User: The target is a TetR family transcriptional regulator from Pseudomonadota: MEISDLLRHRIIKSRMAQRTEKADEAATDLWAQMAVQIISIVGEDGFNSLYARSVFLTQSAFPWLVAGLVSAQNDRQFLELKTSLEGQTPAEASAANSLLLITFTDILAALIGEQLTTNVLRSAWDIDAAGSLGEELINV

The starting binder is an antibody Fv: VH: EVKLQESGPSLVKPSQTLSLTCSVTGDSISSGFWSWIRQFPGNRLEYMGFVDALGWTYYNPSLKSRISITRDTSKNQYYLDLNSVTTEDTAVYYCANSSLEYWGQGTTVTVSS VL: DIELTQSPATLSVTPGNSVSISCRASQSLQVSEEINLLFWYQQKSHESPRLLIKYNSELLSGIPSRFSGSGSGTDFTLSINSVETEDLAVYFCQQSFRHPLTFGGGTKLEIK

This is the structural model for those sequences.
């Protein structure tokens, strides 16, 4: 019997799978929503440090991936990420952002705990209000 | 086409520092990231670490206090230093590009008294 | 670290027959429905490893179509249909899901 993935990882993979046609737009939407919550906890510099580290580690699998700074003003809303994803097939772009989110949230979970990290994602992505994904993963 | 070539001594004494050079042609080391991998007798491969376009490094935790990876973009070369070697560091050392698609031919380093 | 367990350690085959090499990961390497971060390498005697298949599914340019990857998640298979004498080598799987990057222990393919 195979050991199950973490719930957080399954949430991330499922959210990326929901918007396969424009993986770059799905990615920037998910990141923007998550960044709001996390910046309120660790600050903009804290977020950018974790983000930069995550891109750095993810580049081993997706060497074309690039980092950018995130500002509260949103004039650079993950523009460098979006641009690097646009140059790839939808499948590669989706996979790269999924791994980037997994890597970022793995680091965050090591800092603030698995449960709080997962709850931040559920809140940022409105999973409980959307209902079906969170209920399926938890109740099934 | 990217080509990588390792160079350095083939024999190193225990407790010394193993120092290797990777020369890259066909691509600039100012972009992407550049890796070192070693292969022990018996075929086991170990990923050692990399240096990226900004000069940041990642090192395998098994080596972290002994390993240093540096670069010289003007020469298009990057380097491996492994301190305090023992006979267990005897291996073939490879350099490789970001995707691990292009590898050097490898250089055999023997650590022996 | 993510462990990759290859089996068998050694295979002997008559040219023209087909073989399968297994790689099992200690955790899932799947990042999307189509992408698993599992790679296959061939290493002939006195040569460096040669990348054959990326994402367990995509043959690199110049690799014969008799090589293919299958499986997903934690269980992966490299298949070689109609083995040829030049396929004598050690085969490795490698993962890029999490650092440190890790390799399987290798499978030596011998030609009878």
């Amino acid at each position: 019997m195979e050991i199950s993935d973490l719930l957080r990882h399954r949430i991330i993979k499922s959210r990326m799978a929901q918007r396969t046609e424009k993986a770059d737009e799905a990615a920037t939407d998910l990141w923007a929503q998550m960044a709001v919550q996390i910046i309120s906890i660790v600050g903009e510099d804290g977020f950018n440090s974790l983000y930069a580290r995550s891109v750095f580690l993810t580049q081993s699998a997706f060497p074309w991936l690039v980092a950018g700074l995130v500002s509260a003003q949103n004039d650079r809303q993950f523009l460098e990420l979006k641009t690097s994803l646009e140059g790839q097939t939808p499948a590669e772009a989706s996979a790269a952002n999924s791994l980037l989110l997994i890597t970022f949230t793995d680091i965050l979970a090591a800092l603030i705990g698995e449960q709080l990290t997962t709850n931040v994602l559920r809140s940022a992505w409105d999973i409980d209000a959307a209902g079906s994904l969170g209920e399926e993963l938890i109740n099934v | 086409e990217v080509k990588l070539q390792e160079s350095g001594p083939s024999l190193v004494k225990p407790s010394q520092t193993l120092s290797l050079t990777c020369s890259v042609t066909g691509d600039s080391i100012s972009s992407g990231f550049w890796s070192w991998i070693r292969q022990f007798p018996g075929n086991r491969l170990e990923y050692m670490g990399f240096v990226d376009a900004l000069g940041w490094t990642y090192y395998n935790p098994s080596l972290k206090s002994r390993i240093s990876i540096t670069r010289d973009t003007s020469k298009n070369q990057y380097y491996l230093d492994l301190n305090s070697v023992t006979t267990e560091d005897t291996a073939v050392y490879y350099c490789a590009n970001s995707s691990l698609e292009y590898w050097g031919q490898g250089t055999t380093v023997t650590v022996s008294s | 670290d993510i462990e990759l367990t290859q089996s068998p350690a050694t295979l002997s085959v008559t040219p023209g027959n087909s073989v399968s090499i297994s790689c099992r990961a200690s955790q899932s390497l799947q990042v999307s429905e189509e992408i698993n971060l599992l790679f296959w390498y061939q290493q002939k005697s006195h040569e460096s490893p040669r990348l054959l298949i990326k994402y367990n599914s995509e043959l690199l340019s110049g690799i014969p179509s008799r090589f293919s990857g299958s499986g997903s998640g934690t269980d992966f298979t490299l298949s070689i249909n109609s083995v040829e004498t030049e396929d004598l080598a050690v085969y490795f799987c490698q993962q890029s899901f999490r650092h440190p990057l890790t390799f399987g222990g290798g499978t030596k393919l011998e030609i009878k």

Where do they meet?

Advisor: Heavy-chain loops gather around target F56, Q59, S60 and P63, while light-chain loops reach S60 to F62 and the helix carrying E92, A95 and L99. Binder residues take H: or L:, target residues have no prefix, and numbering is sequential along each chain. All structures and outcomes here are computed, not measured.

User: What do L:V31I and L:R98K together do to affinity?

Advisor: They raise predicted affinity, and this mutant becomes the current lead. L:I31 keeps valine's contacts with A95 and L99 and adds S98, while L:K98 gives up arginine's salt bridge to D106. L:Y55 also gains a hydrogen bond to the A61 backbone. A fuller fit against the helix may help, but neither replacement can be credited alone.

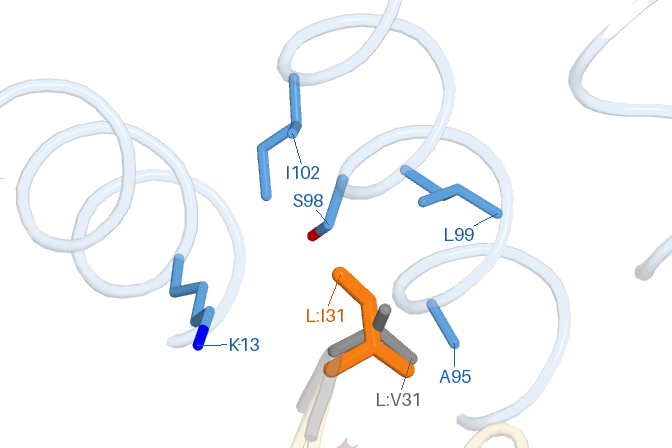
L:V31I beside A95, S98 and L99, with the old side chain gray, the new one orange and target residues blue. The close-ups each come from a single predicted structure, whose polar contacts are dashed; only those that persist from model to model count as bonds in the text.

User: What do H:T57V and L:Y55H do to binding?

Advisor: They weaken it in the model. Position H:57 bonds to R53 through its backbone, so valine preserves that link. The shorter histidine at L:55 still reaches A61 and F62 but loses tyrosine's packing and hydrogen bond with E92, a plausible cost.

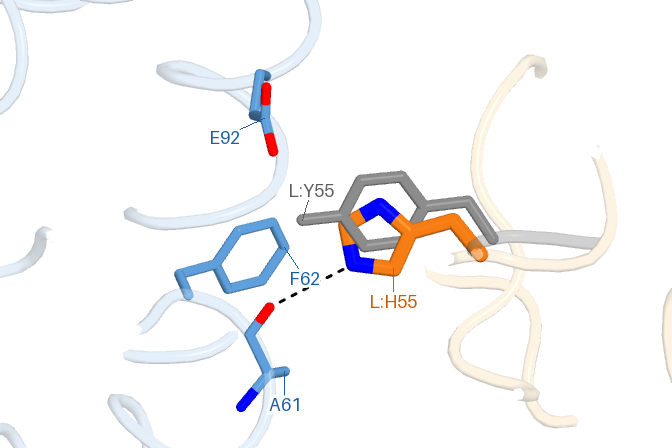
L:Y55H with A61, F62 and E92.

User: Relative to the current lead, would L:I35L with L:L101F raise or lower binding?

Advisor: Lower it sharply, by prediction. In the lead, L:I35 rests against E92 and A95, and L:L101 against S60. The mutant has no reliable docking arrangement, so crowding by the phenylalanine ring is only a guess.

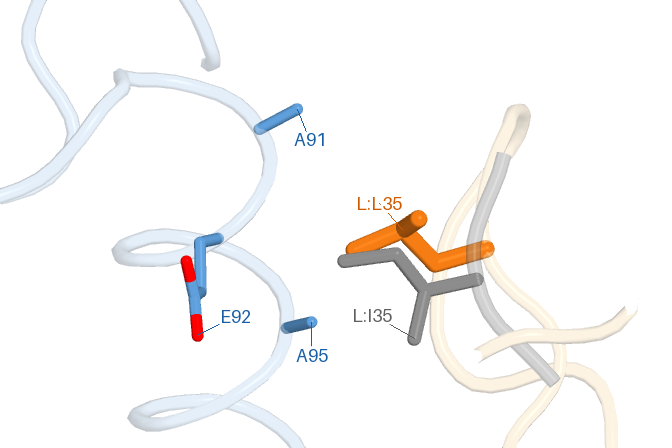
L:I35L with A91, E92 and A95.

User: Might the mutant with H:L54F and L:L101P bind more poorly?

Advisor: Yes, poorer binding is expected. H:F54 touches F56, as leucine does. Proline at L:101 loses the S60 contact, and nearby L:H99 loses hydrogen bonds to S60 and the L57 backbone. Proline's rigid backbone may disturb this CDR-L3 loop.

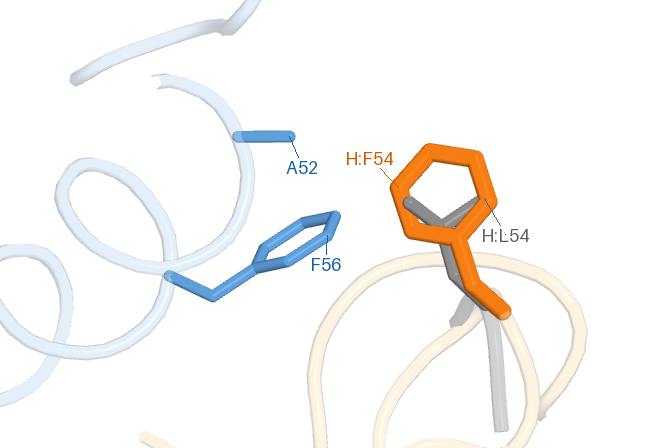
H:L54F near A52 and F56, with the old binder laid onto the new pose.

User: Does the mutant with H:D52V and L:L101M retain less affinity than the current lead?

Advisor: Yes, far less is predicted. In the lead, H:D52 lies against F56 and L:L101 against S60. Valine might seem a better neighbor for an aromatic ring, but the mutant cannot be placed with confidence, leaving the cause unclear.

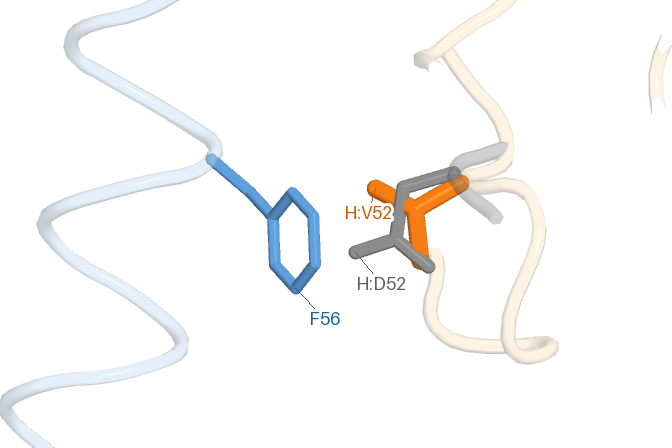
H:D52V beside F56, with the mutant laid onto the earlier design's pose.

User: Should L:I35M with L:S96N be considered a downgrade?

Advisor: Yes, a predicted downgrade. Methionine keeps A95 but trades E92 for F62. Asparagine keeps serine's A61 contact and adds a hydrogen bond to the S60 backbone. Meanwhile L:Y55 loses its bond to E92, which may outweigh that gain.

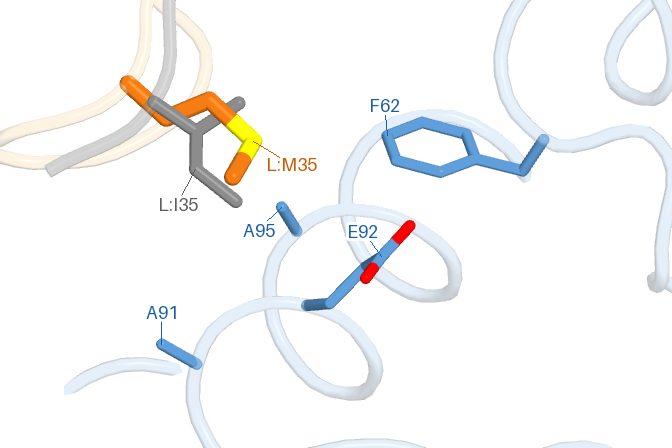
L:I35M with F62, A91, E92 and A95.

User: What do H:F33R and H:Y58F do to affinity?

Advisor: Predicted affinity falls steeply. Where phenylalanine lies against Q59 and S60, H:R33 keeps Q59 and hydrogen-bonds to S60 and the F56 backbone. H:F58 only grazes R53 and L57, which tyrosine contacts firmly, and L:Y55 loses its A61 bond. The new bonds may not repay the cost of partly burying a charge.

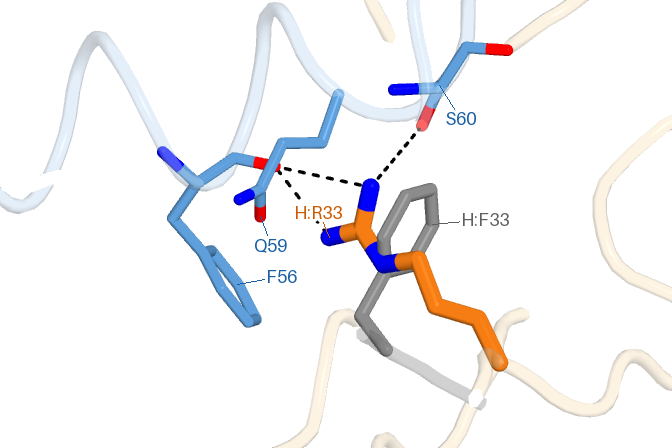
H:F33R with F56, Q59 and S60.

User: What does L:S96W alone do to binding?

Advisor: It greatly weakens predicted binding, and no dependable pose emerges. Serine sits directly against A61, so there is probably no room for tryptophan's double ring.

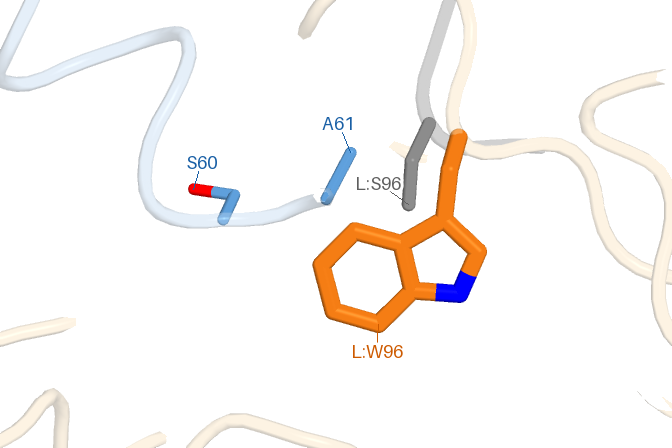
L:S96W with S60 and A61.

User: Would L:F97M be expected to raise or lower binding?

Advisor: Lower it, most likely. Phenylalanine leans on I102, whereas methionine merely brushes K13 and L99. A flexible hydrophobic chain seems a poor substitute for the ring.

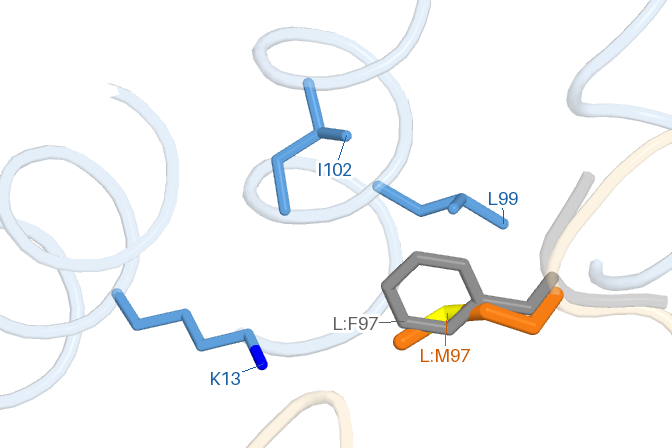
L:F97M with K13, L99 and I102.

User: Might L:F97A bind more poorly?

Advisor: Yes, poorer binding is expected. Alanine also loses I102 and hardly reaches L99. Together, these two single replacements suggest that the ring's size and shape matter here.

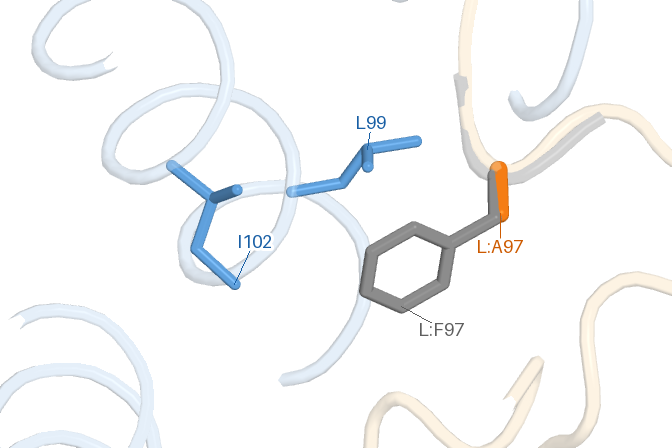
L:F97A with L99 and I102.

User: Does the mutant with H:T57W and L:I35N retain less affinity?

Advisor: Yes, it is predicted to retain less. The backbone bond from H:57 to R53 survives again. L:N35 keeps A95 but loses E92, and the bond between L:Y55 and E92 disappears, as it does with L:M35. Isoleucine may help hold that corner together.

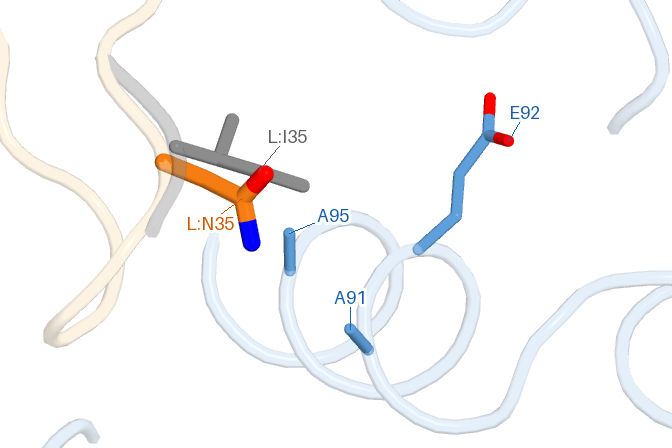
L:I35N with A91, E92 and A95.

User: Is L:Q30Y a downgrade from the current lead?

Advisor: Yes, the model rates it a downgrade. Both residues bond to K13 through their backbone. L:S32 and L:E33 gain contacts with A95 and A91, but L:H99 loses its bond to the L57 backbone. The bulkier ring may shift the light chain's seating.

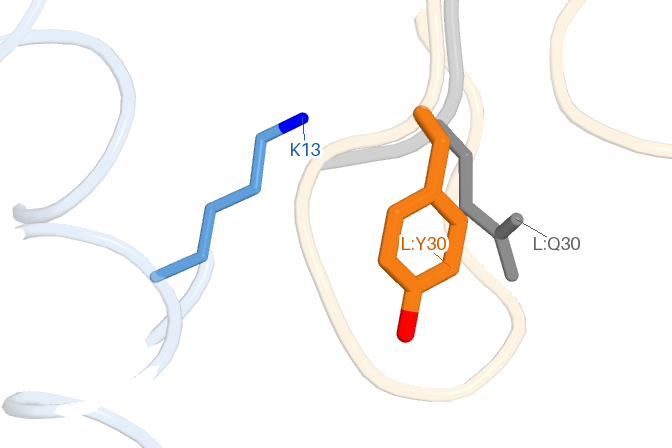
L:Q30Y with K13.

User: What do H:F33Y and H:Y58Q do to affinity?

Advisor: They raise predicted affinity, making this mutant the current lead. H:Y33 keeps Q59 and S60 and adds contact with F56. H:Q58 exchanges tyrosine's packing against R53 and L57 for a hydrogen bond to R53, whose charged tip suits a polar partner. Either replacement could be responsible, and the gain comes despite L:F97 losing I102 and L:H99 losing its S60 bond.

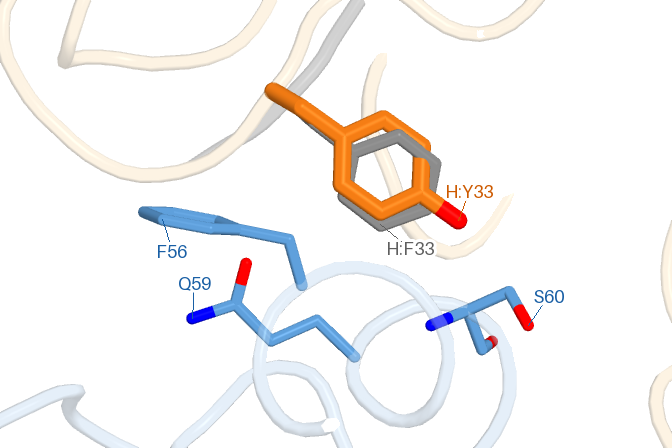
H:F33Y with F56, Q59 and S60.

User: What do L:E34I and L:L101Y do to binding?

Advisor: They weaken modelled binding. L:I34 settles against A91, which glutamate only skims. L:Y101 keeps leucine's S60 contact and adds hydrogen bonds to S60 and A61. However, H:T57 loses R53, H:F50 loses L57 and H:S99 loses P63, so the larger ring may be displacing the heavy chain.

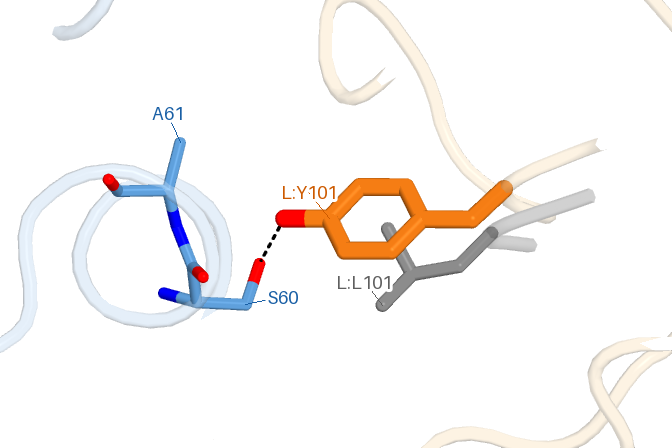
L:L101Y with S60 and A61.

User: Relative to the current lead, would H:G32V raise or lower binding?

Advisor: Raise it, the prediction says, and this becomes the current lead. Glycine scarcely meets F56 and Q59, and valine has no lasting contact of its own. Next door, though, H:Y33 switches from packing against S60 to hydrogen-bonding with it, and L:H99 regains its S60 bond. Valine may act indirectly by restricting the flexibility of CDR-H1.

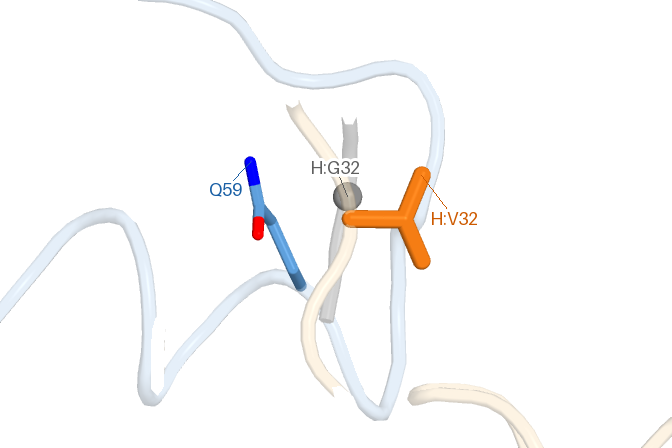
H:G32V near Q59.

User: Might the mutant with H:S31I and L:I31V bind more poorly?

Advisor: Yes, poorer binding is expected. H:31 stays marginal, going from faint contact with F56 and Q59 to F56 alone. L:V31 touches A95, S98 and L99 just as isoleucine does, so the contacts do not explain the drop.

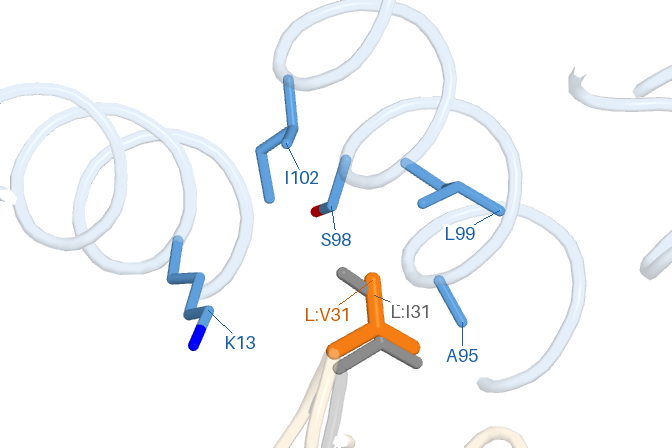
L:I31V with A95, S98 and L99.

User: Does the mutant with H:W56D and H:S99I retain less affinity?

Advisor: Yes, much less is predicted, and its position on the target is uncertain. In the lead, H:W56 lies against R53 and H:S99 against P63. Aspartate could in principle pair with arginine but removes a broad ring, while isoleucine may crowd P63. Their effects cannot be separated.

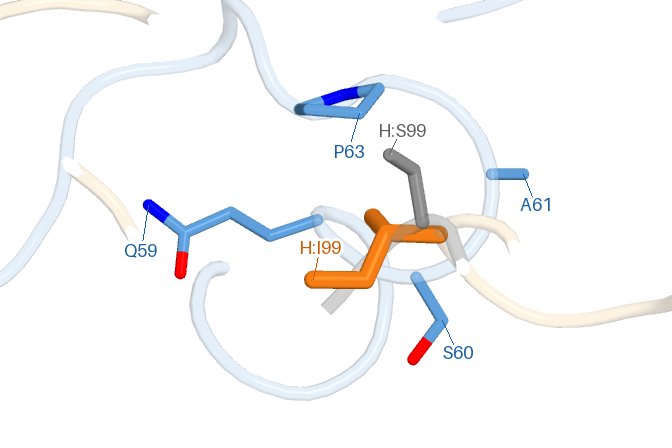
H:S99I with Q59, S60, A61 and P63.

User: Which design comes out best overall?

Advisor: The one carrying L:V31I, L:R98K, H:F33Y, H:Y58Q and H:G32V. It is predicted to bind far better than the starting design, with a confidently modelled interface.

Its sequence is: VH: EVKLQESGPSLVKPSQTLSLTCSVTGDSISSVYWSWIRQFPGNRLEYMGFVDALGWTQYNPSLKSRISITRDTSKNQYYLDLNSVTTEDTAVYYCANSSLEYWGQGTTVTVSS VL: DIELTQSPATLSVTPGNSVSISCRASQSLQISEEINLLFWYQQKSHESPRLLIKYNSELLSGIPSRFSGSGSGTDFTLSINSVETEDLAVYFCQQSFKHPLTFGGGTKLEIK

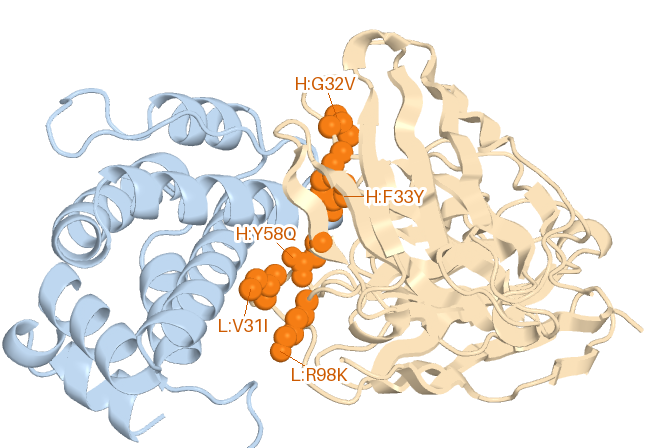
The final complex, with the target pale blue, the binder pale orange and side chains that differ from the start as orange spheres.

User: What does this target want from a binder?

Advisor: The predictions favor surrounding F56 with H:Y33 and H:D52 to H:L54, and meeting R53 with the ring of H:W56, the backbone of H:T57 and the amide of H:Q58. S60 takes hydrogen bonds from the neutral H:Y33 and from L:H99, apparently helped by valine at H:32.

On the light chain, they favor branched hydrophobic residues at L:31, L:35 and L:37 against the face bearing A95 and L99, with tyrosine at L:55 bridging the A61 backbone and E92. L:96 should stay small, and L:97 does better as phenylalanine than as methionine or alanine. Leucine is the safest choice at L:101, though every alternative comes paired with another replacement.

The predictions discourage added bulk near S60 and A61, loss of the E92 hydrogen bond, and new polar contacts gained at the expense of the existing fit.